Side-chain replacements in a minibinder against a cytidyltransferase-like domain-containing protein

The starting design is a helical minibinder of 63 residues with no reliably predicted position on its target, a cytidyltransferase-like domain-containing protein. All structures and effects on binding described here are computed rather than measured.

Target sequence: MVFGTFDLLHLGHLNFLMQAKELGDKLIVSVARDLNVFKVKGQRPINHEKLRLKNISLLPVVDKAVLGGLKDPWPHIIKVRPDIIALGYDQKIYVTKEKPKGAARELQLKLIEKGLKKTEVVRLKPFWPQVYKSRILRRELGSKP

Starting binder sequence: NLEEYPNKQMENLLEQIKEALQKIKKSGDSKEGYDEFAKNMKAELPKEGQEKFDEILKEVESQ

The predicted pose of the binder on its target:
């Protein structure tokens, strides 16, 4: 199971979803609600939540997409009962108080508290196009003297 | 091999994009939504990937 806004879909989103799919048999995506994105980021998404849900559902790698919780984030997570929750390498977790590095462990503890003892939390690798472009640029600068 | 790894990921990404564009077209969604999705995906590709992407667009548009 993964979480995100998935507003204007791009290669970063697709790479993230493909990495998550490799961890299991079915990829379930939770799409952030418009109001929750506004509360966290101070700005509404360009695409409203129903359109973001539709766009993510069109991706072959996505087995199922659902809207996230509006006030309570837990009921839809508990209903899904995921074996793995995959997080982007620096993805913030708004149900935890910790920064990205500590938040994955805090999320695991909260999952146990909610009765999801077997759910593992995994951090994914950095977004491929940014990492790839950065590696290429560093190589060219290092070899271009 | 790092170069071989990115090339396989590129091919897999392009296949995912192709299938998504076909679904958008089949669903009867607006041409604006189709064009926005295509634009956003293409802009992040390296030049070789953009050339292959343009071939995919021609193929999907001909369907």
């Amino acid at each position: 199971m993964v979480f995100g806004t998935f507003d204007l879909l791009h290669l970063g989103h697709l790479n993230f979803l493909m990495q998550a799919k490799e961890l299991g048999d079915k990829l379930i995506v939770s799409v952030a609600r418009d109001l929750n994105v506004f509360k966290v980021k101070g700005q509404r998404p360009i695409n409203h939540e129903k359109l973001r849900l539709k766009n993510i559902s069109l991706l072959p790698v996505v087995d199922k997409a659902v809207l996230g919780g509006l006030k309570d984030p837990w009921p839809h997570i508990i209903k899904v009962r995921p074996d793995i929750i995959a997080l982007g390498y620096d993805q913030k977790i708004y149900v935890t108080k910790e920064k990205p590095k500590g938040a994955a462990r805090e999320l695991q503890l909260k999952l146990i508290e909610k009765g999801l003892k077997k759910t593992e939390v995994v951090r994914l690798k950095p977004f491929w196009p940014q990492v790839y472009k950065s590696r290429i640029l560093r190589r060219e600068l290092g070899s271009k003297p | 091999n790092l170069e071989e790894y990115p090339n396989k990921q590129m091919e897999n990404l392009l296949e995912q994009i192709k299938e998504a564009l076909q679904k958008i077209k089949k669903s009867g969604d607006s041409k604006e939504g189709y064009d926005e999705f295509a634009k956003n995906m293409k802009a992040e590709l390296p030049k070789e990937g953009q050339e292959k992407f343009d071939e995919i667009l021609k193929e999907v548009e001909s369907q």

Each variant is compared with the parent sequence, meaning the best design up to that point. Replacements are always in the binder.

E36Y, compared with the starting design, produces looser predicted binding. An aromatic ring takes the place of an acidic group in helix 2, but neither version docks convincingly, so contacts cannot explain the difference. The replacement is dropped.

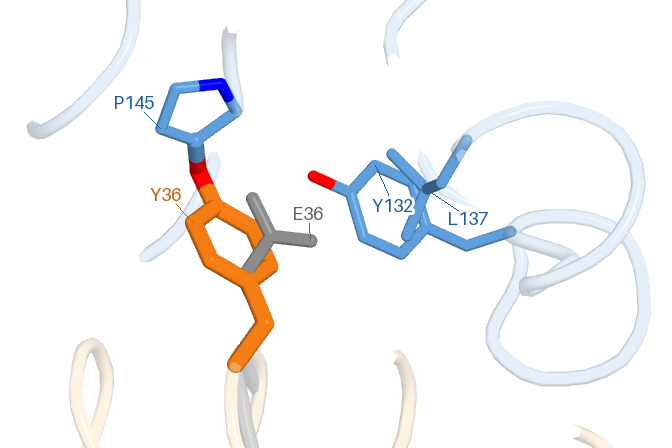
E36Y near target Y132, L137 and P145, with the old binder laid onto the new pose (old side chain gray, new one orange, target residues blue). In every panel, a dashed line is a polar contact in that particular model; some don't hold up in repeat predictions, and the text doesn't count them.

Predicted binding under L13M and E44D together is greatly improved. The binder now takes up a defined position: M13 in helix 1 lies against target L11, L14 and M18, while D44 in helix 2 meets target L11. Flexible methionine plausibly suits this hydrophobic patch, although its contribution cannot be separated from that of the shorter acid. This variant becomes the parent sequence.

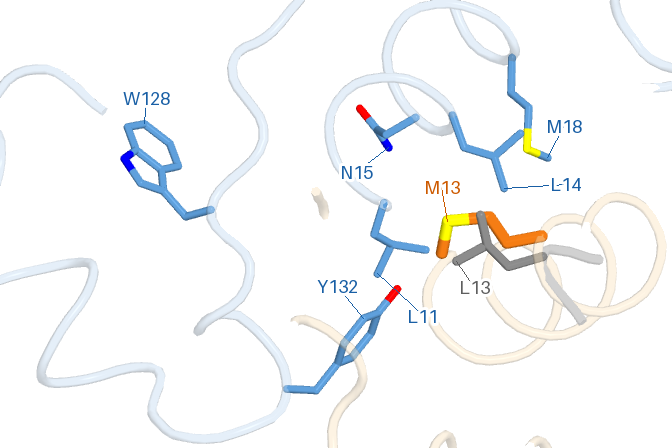
L13M with target L11, L14, N15, M18, W128 and Y132.

When E36D is modeled, the complex is essentially unaffected. The glutamate only grazes target L8, and aspartate, one methylene shorter, makes no consistent contact. There appears to be little to lose here, and E36 is retained.

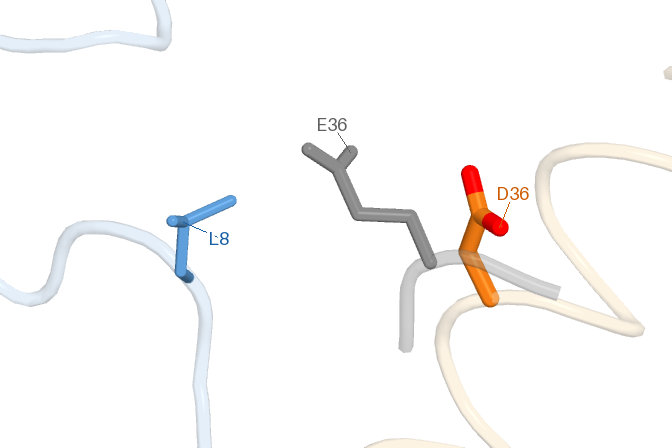
E36D beside target L8.

With A20G and D44G, predicted binding goes down sharply. In the parent sequence, A20 rests on target L58 and D44 on target L11, whereas the variant has no dependable pose. Glycine removes both side chains and tends to loosen helices, so either replacement could be responsible. Neither is kept.

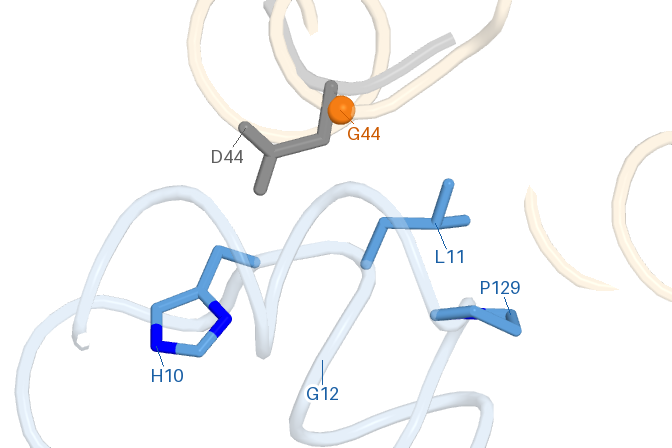
D44G with target H10, L11, G12 and P129.

D29Y with D44A, compared with the parent sequence, produces far looser predicted binding. Binder D29, in a loop, had formed a salt bridge with target K54, and D44 had contacted target L11. With both acids replaced, the binder no longer settles in a defined position. The pair does not reveal which change matters more, and both are discarded.

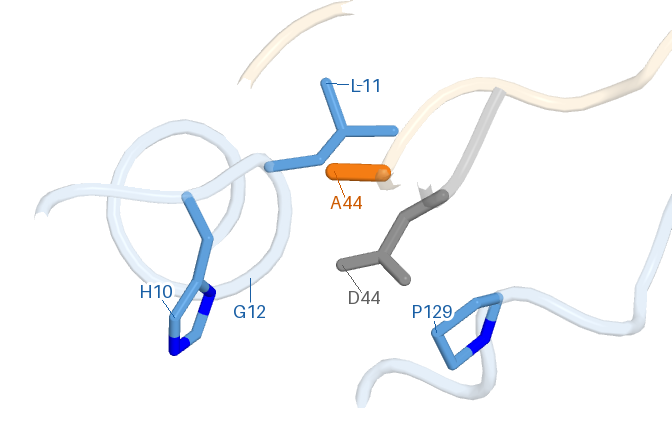
D44A with target H10, L11, G12 and P129, the variant laid onto the earlier design's pose.

Predicted binding under A20G alone is severely impaired. Alanine sits against target L58, while glycine only brushes L58 and P60. The binder shifts, and a new hydrogen bond from its D44 to the backbone of target L11 does not compensate. The alanine methyl group probably both seats and stiffens helix 1, and its loss could suffice to explain the double-glycine result. A20 stays.

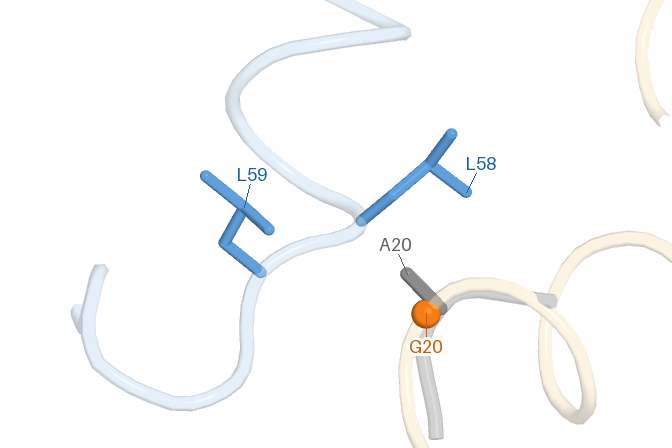
A20G with target L58 and L59.

When I24M is modeled, the complex is stabilized. Both side chains reach from helix 1 to target L58, so the gain involves no new partner. The longer, unbranched methionine may fit the leucine more closely, and it generally suits a helix better than β-branched isoleucine. I24M joins L13M and E44D in the parent sequence.

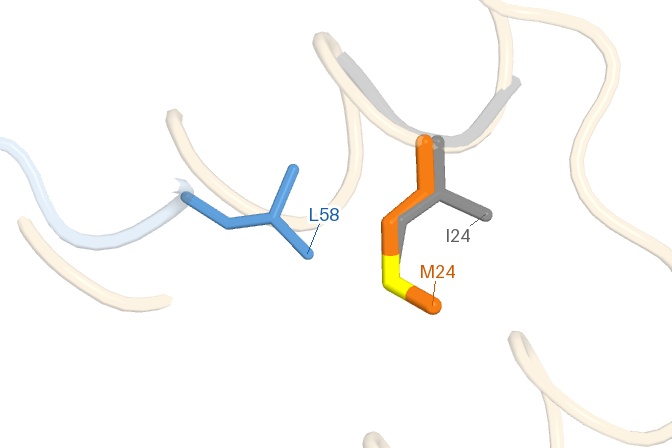
I24M beside target L58.

With P6E, predicted binding stays put. Neither proline nor glutamate at this early position in helix 1 engages the target consistently, which may be why so different a side chain is tolerated. P6 is retained.

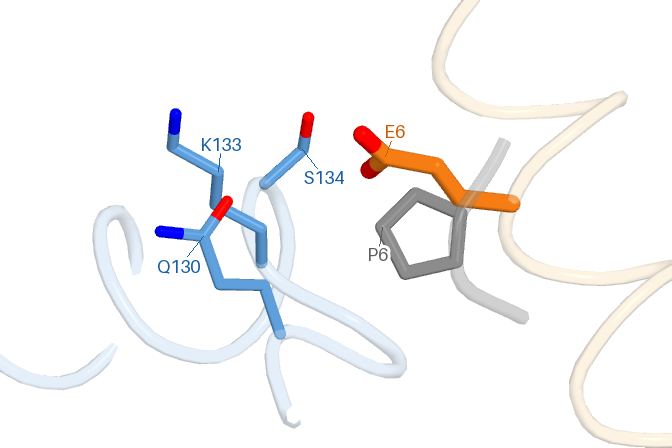
P6E with target Q130, K133 and S134, the old binder laid onto the new pose.

P6E with Q9K produces predicted binding equivalent to that of the parent sequence. Position 6 again has no lasting partner. Binder Q9 skims target N15, and the longer lysine also reaches target M18 and F127, but all of these contacts are glancing and apparently add little. Neither replacement is carried forward.

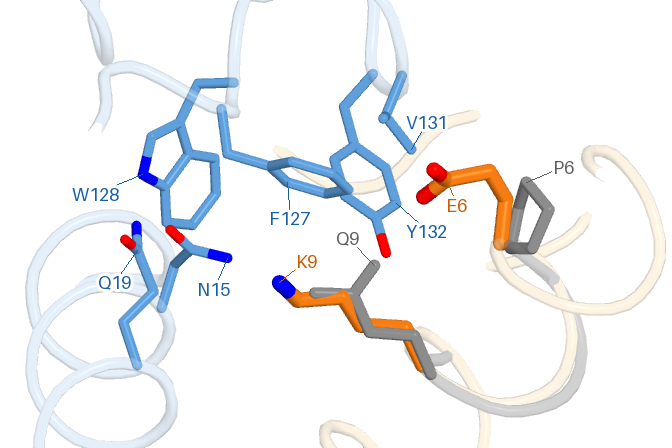
Q9K and P6E with target N15, Q19, F127, W128, V131 and Y132.

Predicted binding under E19R is preserved. Glutamate and arginine both lean on target P60 from helix 1. Tolerance of the charge reversal suggests that the contact depends on the aliphatic stem that the two share. The parent sequence keeps E19.

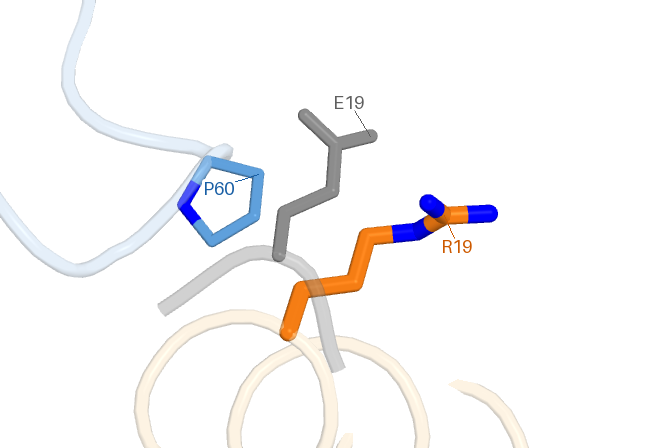
E19R beside target P60.

When D29S is modeled, the complex is about as stable as before. Serine gives up the salt bridge to target K54 and finds no other regular partner, so that ion pair seems dispensable. The earlier loss with D29Y and D44A therefore more likely reflects the bulky tyrosine, the removal of D44, or both. D29S is not adopted.

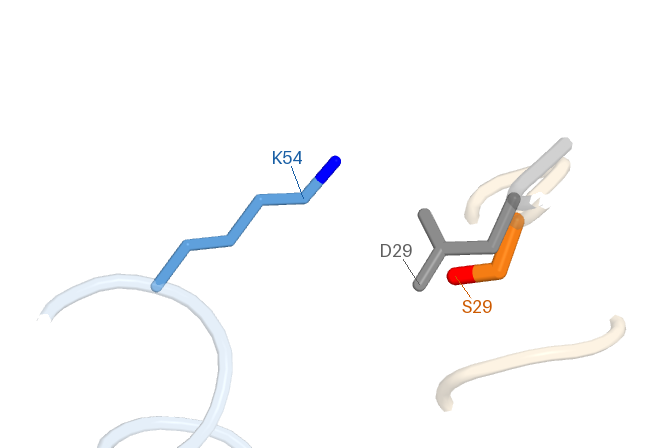
D29S beside target K54.

With M13I, predicted binding falls steeply. Methionine spans target L11, L14, N15 and M18, whereas isoleucine holds only L14 and M18. The pose shifts, and binder K23 loses its hydrogen bond to the backbone of target L58. Hydrophobicity alone seems insufficient here. A need for a long, unbranched chain would also fit the poorer showing of the designs with leucine at this position. M13 stays.

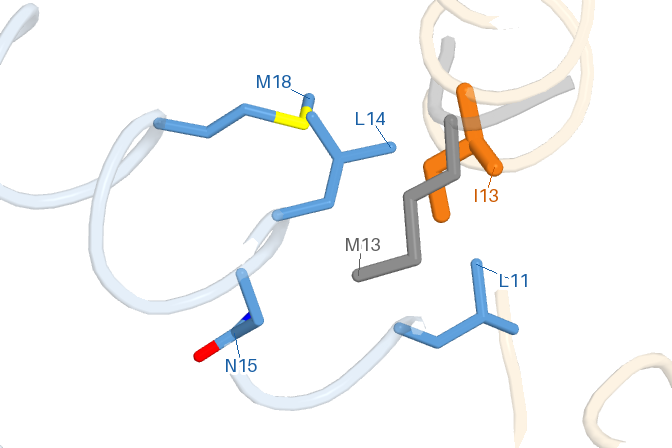
M13I with target L11, L14, N15 and M18.

N7R with G33E, compared with the parent sequence, produces similar predicted binding. Position 7 makes no persistent contact in either form. The new E33 in helix 2 forms a salt bridge with target K54 where glycine had no partner, while binder F37 loses its contact with target L9. These changes may cancel, or both may be minor. The parent sequence is unchanged.

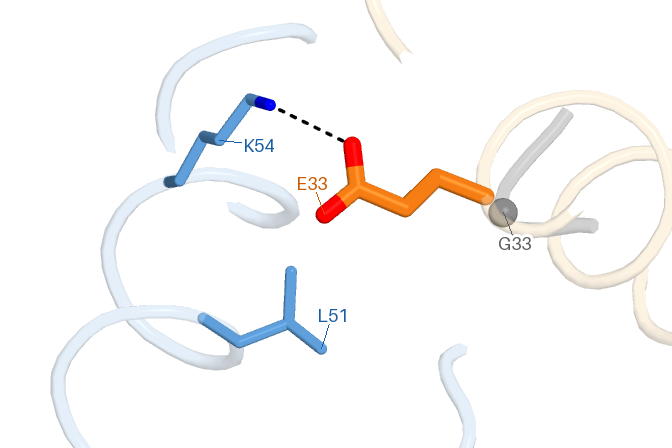
G33E with target L51 and K54.

Predicted binding under N7R and M41F is maintained. R7 again lacks a stable partner. In helix 2, M41 touches target L9 and H10, and phenylalanine extends this to L11 and L14, while binder F37 trades target L9 for L58. The larger ring may redistribute the packing without tightening it. Neither replacement is kept.

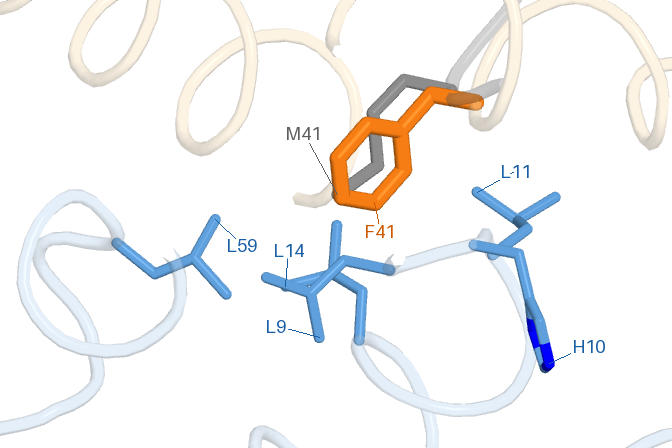
M41F with target L9, H10, L11, L14 and L59.

When L2Y is modeled, the complex is largely unaffected. The position lies in the binder's N-terminal loop, where neither leucine nor tyrosine stays in contact with the target, so the ring presumably has nothing to act on. L2 is retained.

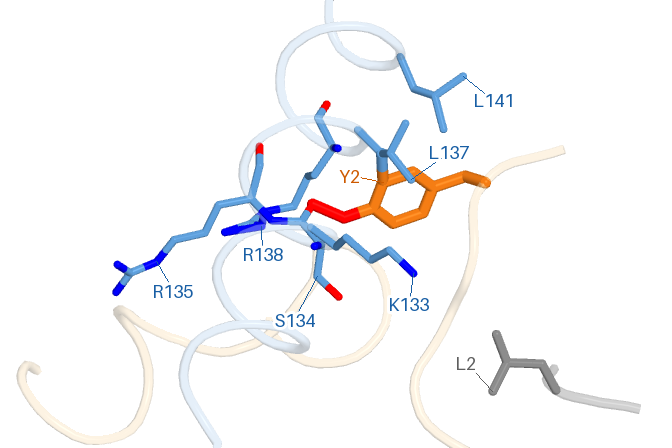
L2Y with target K133, S134, R135, L137, R138 and L141, the old binder laid onto the new pose.

With P6E and M41F, predicted binding holds level. Position 6 remains unengaged, F41 again adds target L11 and L14 to its contacts, and binder F37 again moves from target L9 to L58. Binder M13 also reaches target F127, and D44 gains a hydrogen bond to the backbone of target L11. The contacts do not explain why these additions bring no benefit, and the variant is set aside.

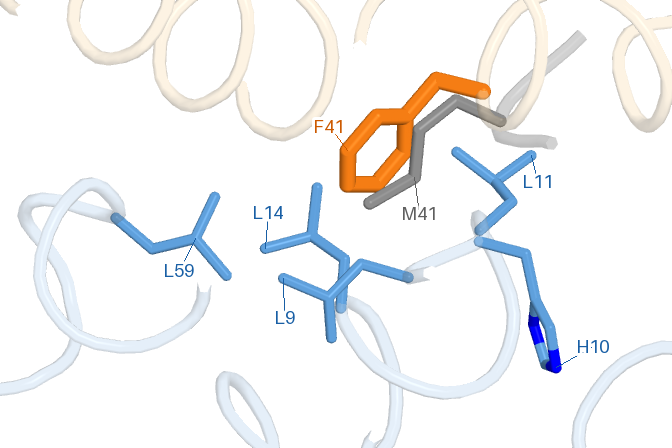
M41F in the variant that also carries P6E, with target L9, H10, L11, L14 and L59.

The best design overall carries L13M, I24M and E44D. Its interface is modeled with confidence, and it is predicted to bind far better than the starting design.

Final binder sequence: NLEEYPNKQMENMLEQIKEALQKMKKSGDSKEGYDEFAKNMKADLPKEGQEKFDEILKEVESQ

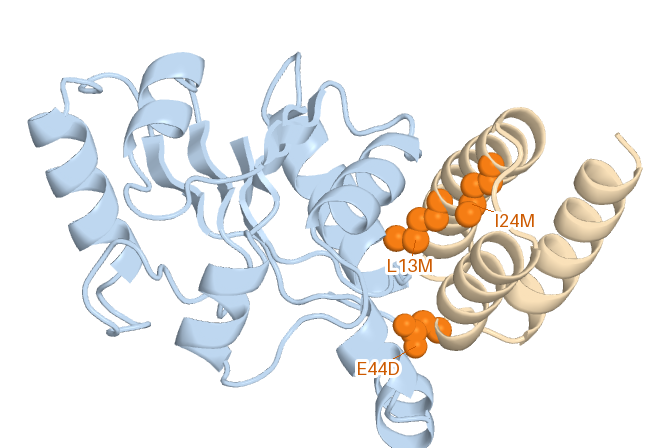
The whole final complex, with the target pale blue, the binder pale orange and the side chains changed by L13M, I24M and E44D as orange spheres.

The predictions favor a binder whose first helix covers two mostly hydrophobic patches on the target. For the patch formed by target L11, L14, N15 and M18, they favor a long, flexible methionine at binder position 13. At target L58 they favor alanine over glycine at position 20 and methionine over isoleucine at position 24. Binder Q16 and K23 add hydrogen bonds to the backbones of target V61 and L58, respectively, though neither is varied here. Binder F37, N40, M41, D44 and L45 line target L9 to L11. Position 41 accepts methionine or phenylalanine, and aspartate is the best-supported choice at 44, although it is never changed alone.

The predictions argue against isoleucine at 13, glycine at 20 and the combination of D29Y with D44A. They show little reward for salt bridges to target K54, charge reversal at 19, extra bulk at 41 or replacements near the binder's N terminus.